# A minibinder for an actinomycete TetR family regulator

## The starting design

The target is a TetR family transcriptional regulator from Actinomycetes, and the binder is a 63-residue miniprotein. All structures and binding outcomes here come from computation, not experiment.

Target sequence: MSAVGMAEIVEKAGCGKNAAYRLFPSKSSLVAAYLSEFGARREAQTASAIEGLRDDPAAALHAYVAEVVSQARQPRFVGCAIRNYLREARAKDDEPVRIARSWLTDSREALRALVAQLDVKDPDLLADQIWLVVEGVYAGGPADAALTLTHRLLDDAG

Starting binder: MSLFEEIVEVLLDYSNELFGRFRLDDLFDDFIYYGNDRYDDEYFKRKFKEYVRDKYGVDVRFR

Predicted starting complex, target first:
């Protein structure tokens, strides 16, 4: 598709290029907006999944993993957009990469905070183990095993 | 809702069908960059749907 093909679209729209470019200033801005909104949707879905369970951190952790598993059971599941973007990103330090990394860091710290509410001997280890389970699901691992393993991890820690 | 937000929403709604098959950079270079100069949202949306179907085999619908 050439710049000549775009002339027909501009003509029909009847507006100047500067107005349109202010809406879509760069591909980095589109990718950044996409990843930011994806992250916000994921945070809302996680919050919804553990709603009403904040007094029971073990149940909240089960619900957290169960929500991830429910994503993996969708017929067209291809992983997590943020994780997938980082795996395929050519640039190592552009804004979309920074947004994706920051989101994962924040998500991992939120998991650590939830695990820290448990009265267990080694909460950092447990948080790392549950994080590995979640990473395995997003990488295409067997989603049903993730729930069973999470149950065992929580039982063994208590 | 702005055209930008509607595009982001469609990409999110069809992320499983689309994201594993394309890169956002390529979509921007191939269509959104060239489509940025248009004003008529209905025309842009129709062309966006045609582009996604033709290139990625996915029929998307705007909300």
């Amino acid at each position: 598709m050439s710049a000549v093909g775009m002339a027909e679209i501009v003509e029909k729209a009847g507006c100047g290029k500067n107005a349109a470019y202010r809406l879509f200033p760069s591909k980095s801005s589109l990718v950044a907006a996409y990843l930011s909104e994806f992250g916000a949707r994921r945070e809302a879905q996680t919050a919804s999944a553990i709603e009403g369970l904040r007094d029971d951190p073990a149940a909240a952790l089960h619900a957290y993993v169960a929500e991830v598993v429910s994503q993996a059971r969708q017929p067209r599941f291809v992983g997590c957009a943020i994780r997938n973007y980082l795996r395929e990103a050519r640039a190592k330090d552009d804004e979309p990469v920074r947004i994706a990394r920051s989101w994962l860091t924040d998500s991992r710290e939120a998991l650590r905070a939830l695990v820290a509410q448990l009265d267990v001997k080694d909460p950092d280890l447990l948080a790392d183990q549950i994080w590995l389970v979640v990473e395995g699901v997003y990488a295409g691992g067997p989603a049903d095993a993730a729930l069973t393993l999470t149950h065992r991890l929580l039982d063994d820690a208590g | 809702m702005s055209l930008f937000e509607e595009i982001v929403e469609v990409l999110l709604d069809y992320s499983n069908e689309l994201f594993g098959r394309f890169r956002l950079d390529d979509l921007f270079d191939d269509f959104i960059y060239y489509g940025n100069d248009r004003y008529d949202d209905e025309y842009f949306k129709r062309k966006f749907k045609e582009y996604v179907r033709d290139k990625y085999g996915v029929d998307v619908r705007f909300r």

The binder's first helix lies along a target helix, with its Val8, Leu11 and Leu12 covering the target's Ala33, Tyr34, Glu37 and Phe38. Binder Glu9 and Asp13 form salt bridges with target Arg41. A long loop follows, placing binder Leu24 against target Val31 and Tyr34, and binder Phe28 against target Ser26, Lys27 and Leu30.

Each variant is built on, and compared with, the best design so far, called the incumbent. Edits always name binder residues.

## The loop and the ends of the first helix

The Phe28Tyr variant is predicted to do essentially nothing to binding. The loop ring keeps its packing, and in a shifted pose it also touches target Phe24 and hydrogen-bonds to the backbone from Phe24 to Ser26. These bonds may only repay the cost of taking a hydroxyl out of water. The starting design remains the incumbent.

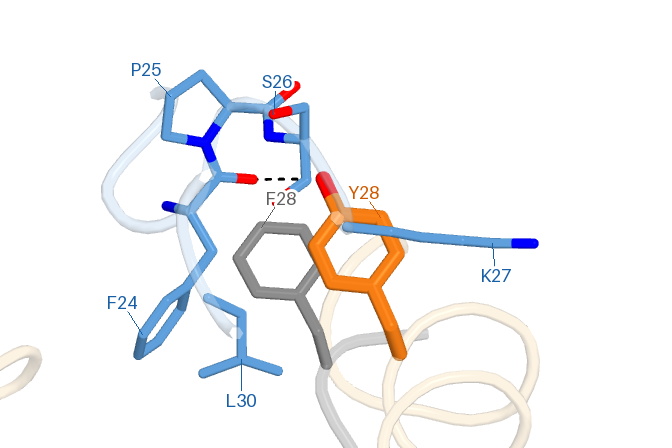
Phe28Tyr beside target Phe24, Ser26, Lys27 and Leu30, with the old side chain gray, the new one orange and the target's residues blue. These views use one predicted model apiece and draw its polar contacts as dashes; some don't hold up in repeat predictions, and the text doesn't count them.

The Glu17Ser variant is predicted to bind less avidly than the incumbent. Glutamate on the first helix only grazes target Arg76, yet with serine the complex cannot be placed reliably. Lost charge attraction or a less stable helix could be responsible.

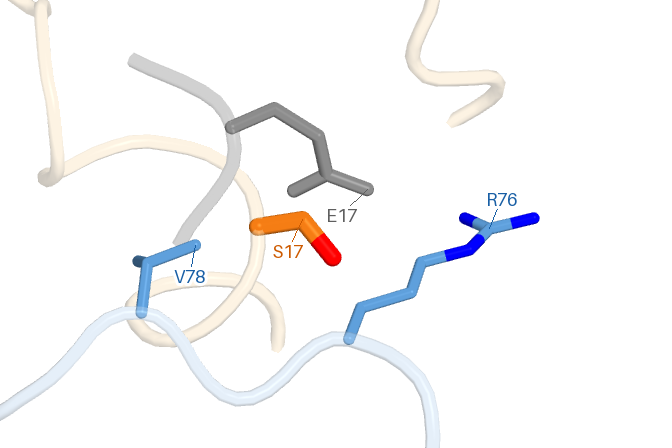
Glu17Ser near target Arg76 and Val78.

The Phe4Lys change helps predicted binding. Near the start of the helix, phenylalanine rests on target Phe24, Leu30 and Ala33, whereas lysine lies along Leu23 and Phe24. The pose shifts, bringing binder Val8 onto target Phe24 and binder Leu24 onto target Leu30. Replacing the rigid ring with a flexible chain may let these neighbors settle in. This variant becomes the incumbent.

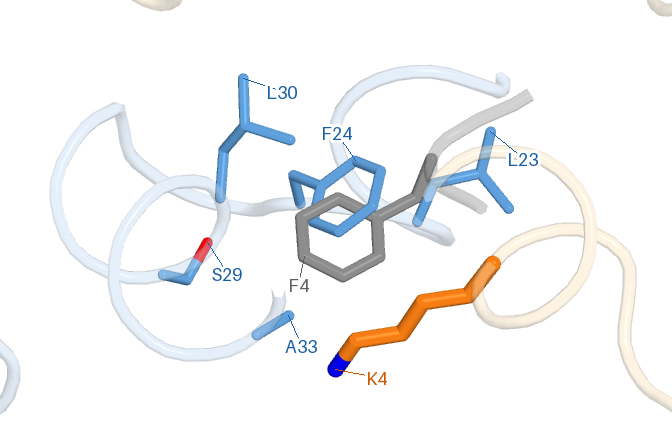
Phe4Lys among target Leu23, Phe24, Leu30 and Ala33.

Should Gly35Ile be made, recognition of the target is expected to deteriorate sharply. The loop glycine just brushes target Ala20, and isoleucine leaves no dependable pose. A branched side chain may lack room here, or forbid a backbone bend that glycine allows.

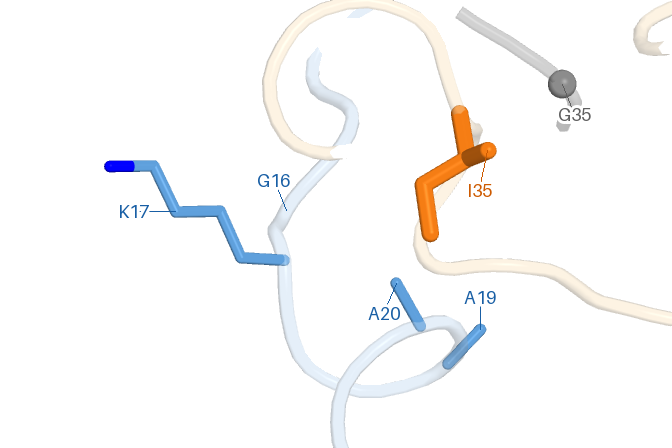
Gly35Ile near target Ala19 and Ala20.

## The helix face and the flanking loop

If the binder takes on Leu3Phe/Leu11Ala, its engagement is predicted to be severely impaired. Position 3 still meets target Leu23 and position 11 still meets target Tyr34, while a shifted pose adds a salt bridge from binder Asp37 to target Arg22. Alanine offers the tyrosine much less surface, a plausible cost, but the two edits cannot be separated.

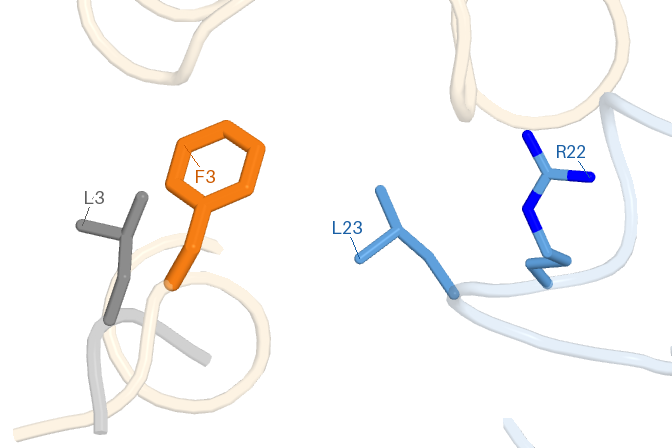
Leu3Phe beside target Arg22 and Leu23.

The modelled effect of Asp29Tyr is to reduce binding. The loop aspartate pairs with target Lys27, while tyrosine finds no lasting partner. As the pose moves, binder Asp25 takes over the salt bridge and binder Tyr33 reaches target Arg22. However, binder Leu24 leaves target Val31 and binder Phe28 leaves target Phe24, so the aspartate may help position the loop's hydrophobic residues.

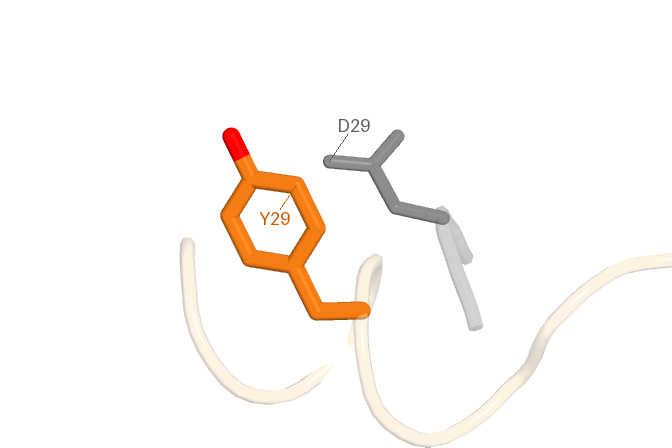
Asp29Tyr with the old binder laid onto the new pose, and no target residue close enough to draw.

The Leu11Ile variant is expected to bind less tightly than the incumbent. Both isomers contact target Tyr34, and binder Phe19 and Leu27 even gain packing, so the contacts do not explain the loss. Branching close to the backbone may suit the helix or the ring less well.

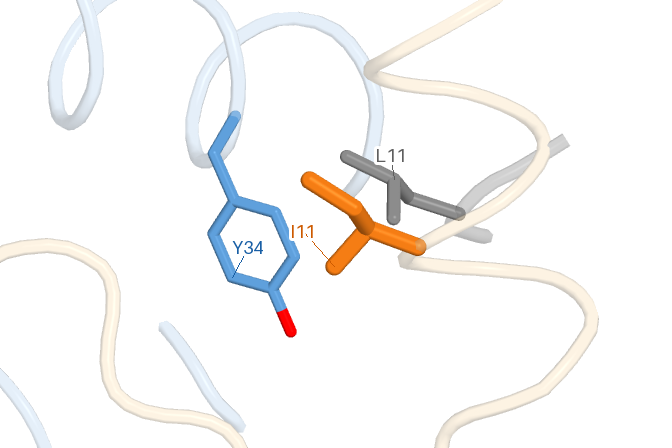
Leu11Ile against target Tyr34.

The Leu11Gln/Arg21Ile change badly hurts predicted binding. It puts a polar amide where leucine covers target Tyr34, and removes a loop charge lying near the like-charged target Arg76. No reliable pose results, so any relief of repulsion is evidently not enough.

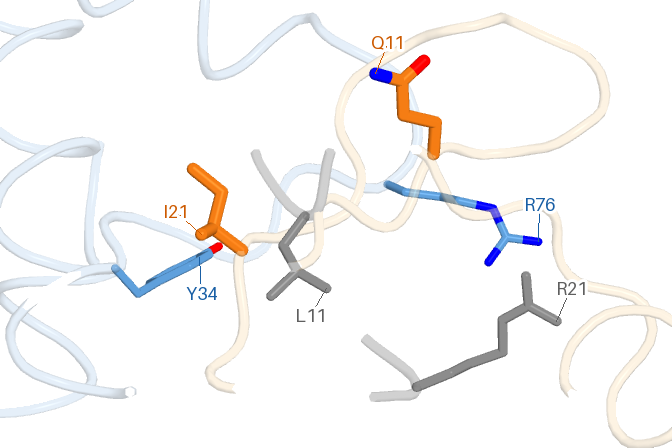
Leu11Gln/Arg21Ile laid onto the earlier design's pose, with target Tyr34 and Arg76.

With Tyr33Phe/Phe44Leu, recognition is expected to deteriorate. Loop position 33 moves from target Ile9 to Met6. On the second helix, leucine fails to keep phenylalanine's contact with target Leu23, and binder Ile32 also comes off target Phe24. Thinner hydrophobic coverage may be the cause, though either edit could be responsible.

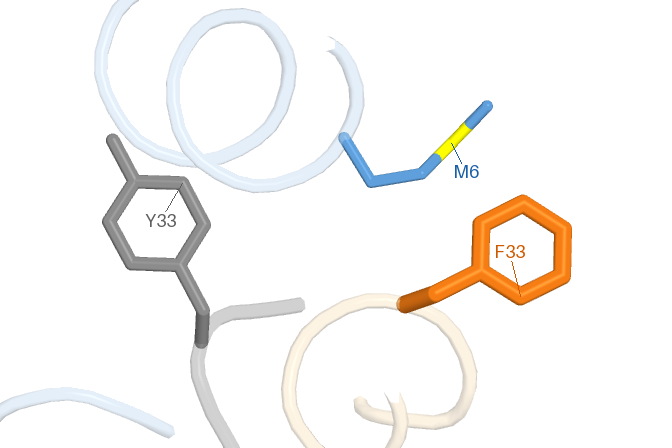
Tyr33Phe near target Met6, with the old binder laid onto the new pose.

If the binder takes on Leu11Gln alone, its modelled engagement is greatly impaired. Leucine's packing on target Tyr34 again gives way to an uncertain pose. Glutamine is therefore sufficient for a large loss without Arg21Ile, which suggests that this site needs a nonpolar side chain.

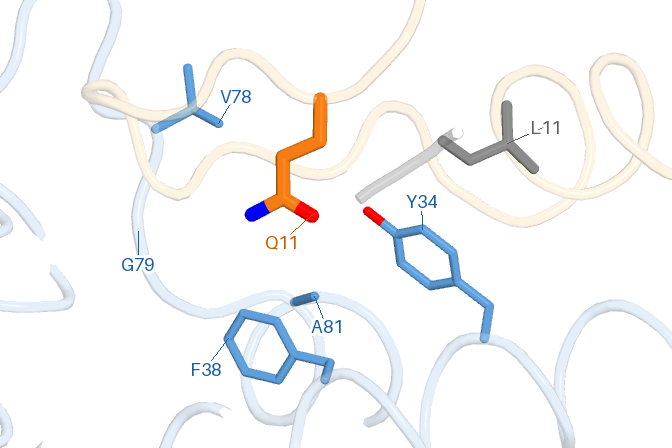
Leu11Gln laid onto the earlier design's pose, near target Tyr34, Phe38 and Ala81.

## Around the target's Tyr34, Arg41 and Ala19

The computed effect of Glu9Asp/Leu12Val is to improve binding. Both side chains on the first helix get shorter. In the incumbent, Glu9 sits near the like-charged target Glu37. Aspartate does too, but also forms a salt bridge with target Arg41. Valine keeps leucine's contacts with target Tyr34, Glu37, Phe38 and Arg41, and binder Ser15 gains a hydrogen bond to that tyrosine. The helix may seat more snugly, though neither edit can claim the credit alone. Both are carried forward.

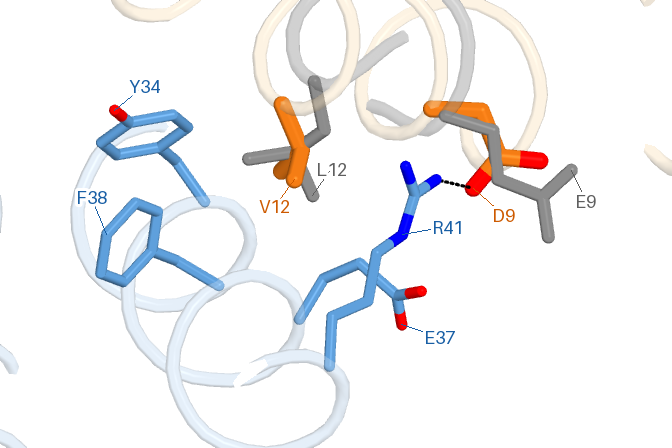
Glu9Asp/Leu12Val facing target Tyr34, Glu37, Phe38 and Arg41.

The Asn36Asp variant is predicted to bind less avidly than the incumbent. The loop asparagine has no stable partner, and aspartate only skims target Asn18 and Ala19. Binder Phe19 and Ile32 gain contacts, but binder Phe28 loses target Phe24 and Leu30, and binder Phe44 loses target Leu23. That aromatic packing is probably worth more than its replacements.

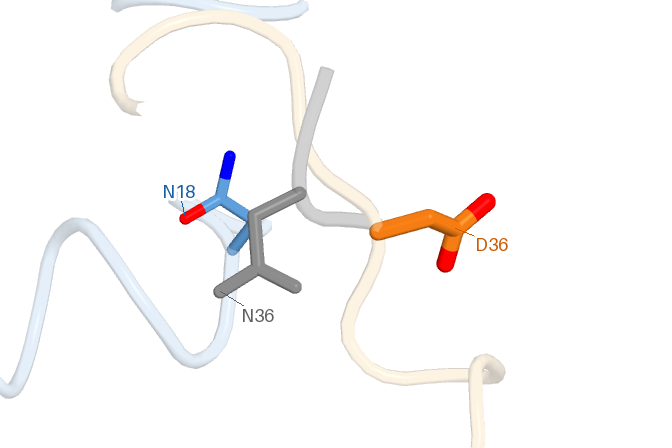
Asn36Asp near target Asn18, with the old binder laid onto the new pose.

The Val12Thr change hurts predicted binding. Threonine has nearly valine's shape, with a hydroxyl replacing a methyl. It keeps target Glu37 and Arg41 but loses Tyr34 and Phe38, suggesting that these rings prefer a nonpolar neighbor. New contacts from binder Asn36 and Asp37 around target Ala19, Ala20 and Leu23 do not compensate.

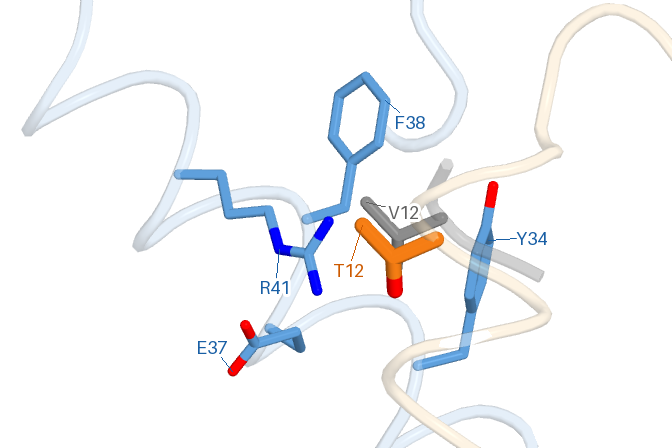
Val12Thr beside target Tyr34, Glu37, Phe38 and Arg41.

Should Ser15His/Tyr33Lys be made, recognition is expected to deteriorate markedly. Histidine keeps serine's hydrogen bond to target Tyr34, adds another to the Gly79 backbone, and packs against Phe38, Val78 and Ala81. In the loop, tyrosine's hydrogen bond and packing with target Tyr21 vanish, and lysine scarcely reaches Asn18. Either the lost ring or crowding by histidine could explain the result.

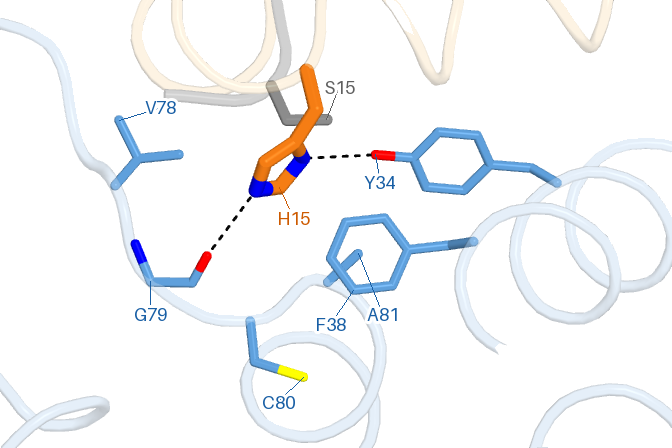
Ser15His among target Tyr34, Phe38, Val78, Gly79 and Ala81.

## The target surface from Ala19 to Val31

If the binder takes on Leu3Val, its engagement is expected to be impaired. Leucine rests on target Leu23, which the shorter valine hardly reaches. The lost reach seems to outweigh a new contact between binder Tyr34 and target Met6.

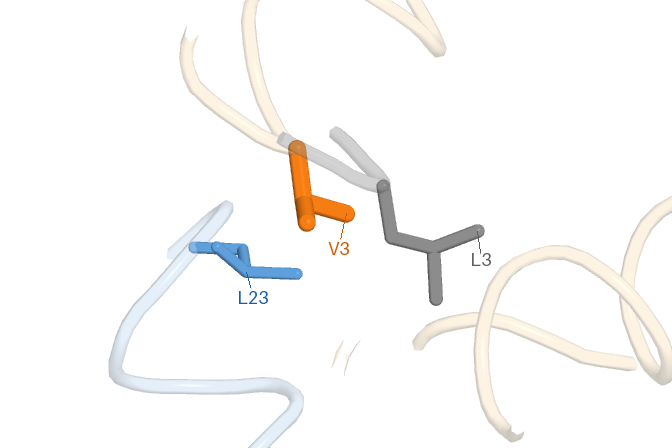
Leu3Val beside target Leu23.

The Leu24Val/Tyr39Phe variant is predicted to improve binding. Both edits lie in the loop. Valine retains leucine's packing on target Val31 and Tyr34. Tyrosine only grazes target Arg22, whereas phenylalanine settles against Arg22 and Ala19. The pose shifts, and binder Lys4 leaves target Leu23, but binder Phe28 gains target Ala20 and binder Phe44 gains Ala19 and Ala20. Better aromatic coverage of these alanines may explain the gain. The edits, untested separately, enter the incumbent together.

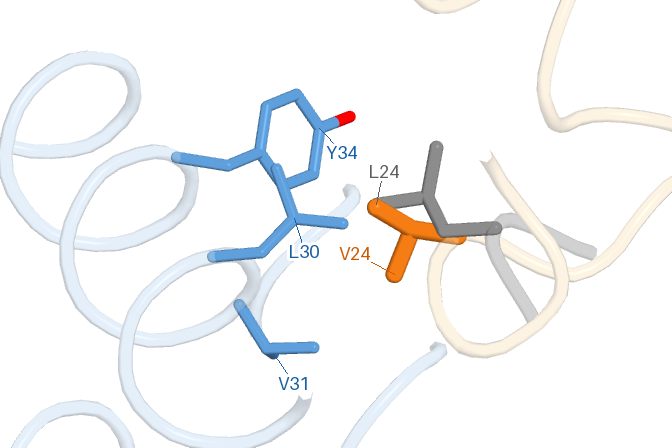
Leu24Val against target Leu30, Val31 and Tyr34.

The Phe28Tyr variant, made on this incumbent, is predicted to bind far less avidly. Phenylalanine now packs against target Ala20, Phe24 and Leu30. Tyrosine gives up Ala20, hydrogen-bonds to the backbone of Phe24 and Ser26, and packs toward Ser26 and Lys27. The pose shifts, and binder Asp25, Leu27 and Tyr33 lose contacts with target Lys27, Leu30 and Ala19, respectively. An edit that was neutral earlier now appears to pull the loop out of a better arrangement, and it is not kept.

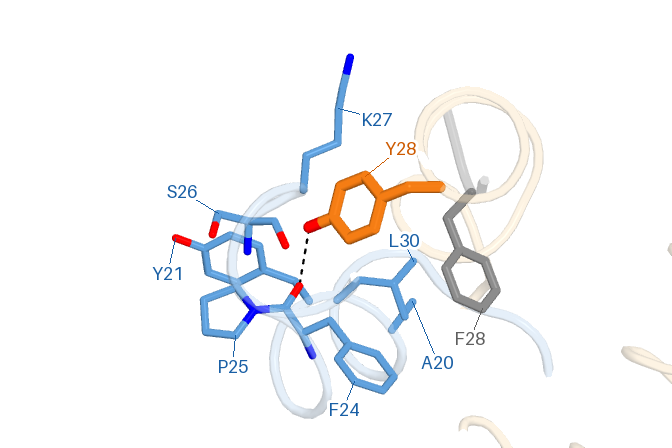
Phe28Tyr among target Ala20, Phe24, Ser26, Lys27 and Leu30.

## What the target wants

The best design carries Phe4Lys/Glu9Asp/Leu12Val/Leu24Val/Tyr39Phe. It is predicted to bind far better than the starting design, with a confidently modelled interface.

Final binder: MSLKEEIVDVLVDYSNELFGRFRVDDLFDDFIYYGNDRFDDEYFKRKFKEYVRDKYGVDVRFR

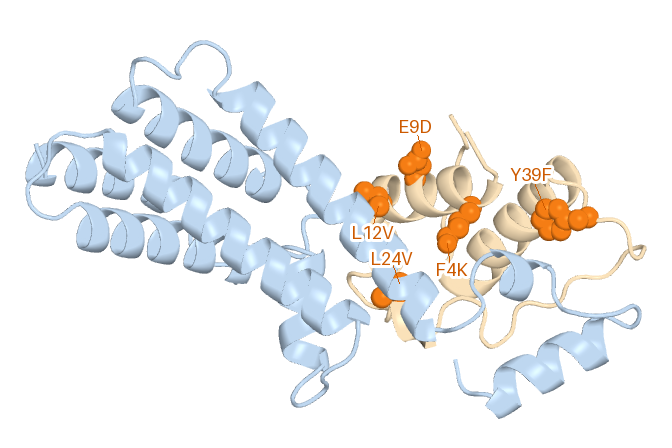
The final complex, with the target pale blue, the binder pale orange and side chains that differ from the start shown as orange spheres.

The predictions favor aliphatic side chains around target Tyr34 and Phe38: leucine at binder position 11, and valine at 12 and 24 in combination with their partner edits. Acids at binder positions 9 and 13 pair with target Arg41, Glu17 pairs with target Arg76, and Ser15 hydrogen-bonds to the target tyrosine.

On the target surface formed by Ala19, Ala20, Leu23, Phe24 and Leu30, they favor phenylalanines at binder positions 28, 39 and 44, a long leucine at 3, and lysine over phenylalanine at 4. Binder Asp29, Gly35 and Asn36 are best kept, perhaps because they shape the loop.

The predictions disfavor polar residues at 11 or 12, isoleucine at 11 or 35, shorter side chains at 3 or 17, and a hydroxyl at 28 once that ring sits against target Ala20. Extra hydrogen bonds and salt bridges tend not to pay when they come at the expense of hydrophobic packing.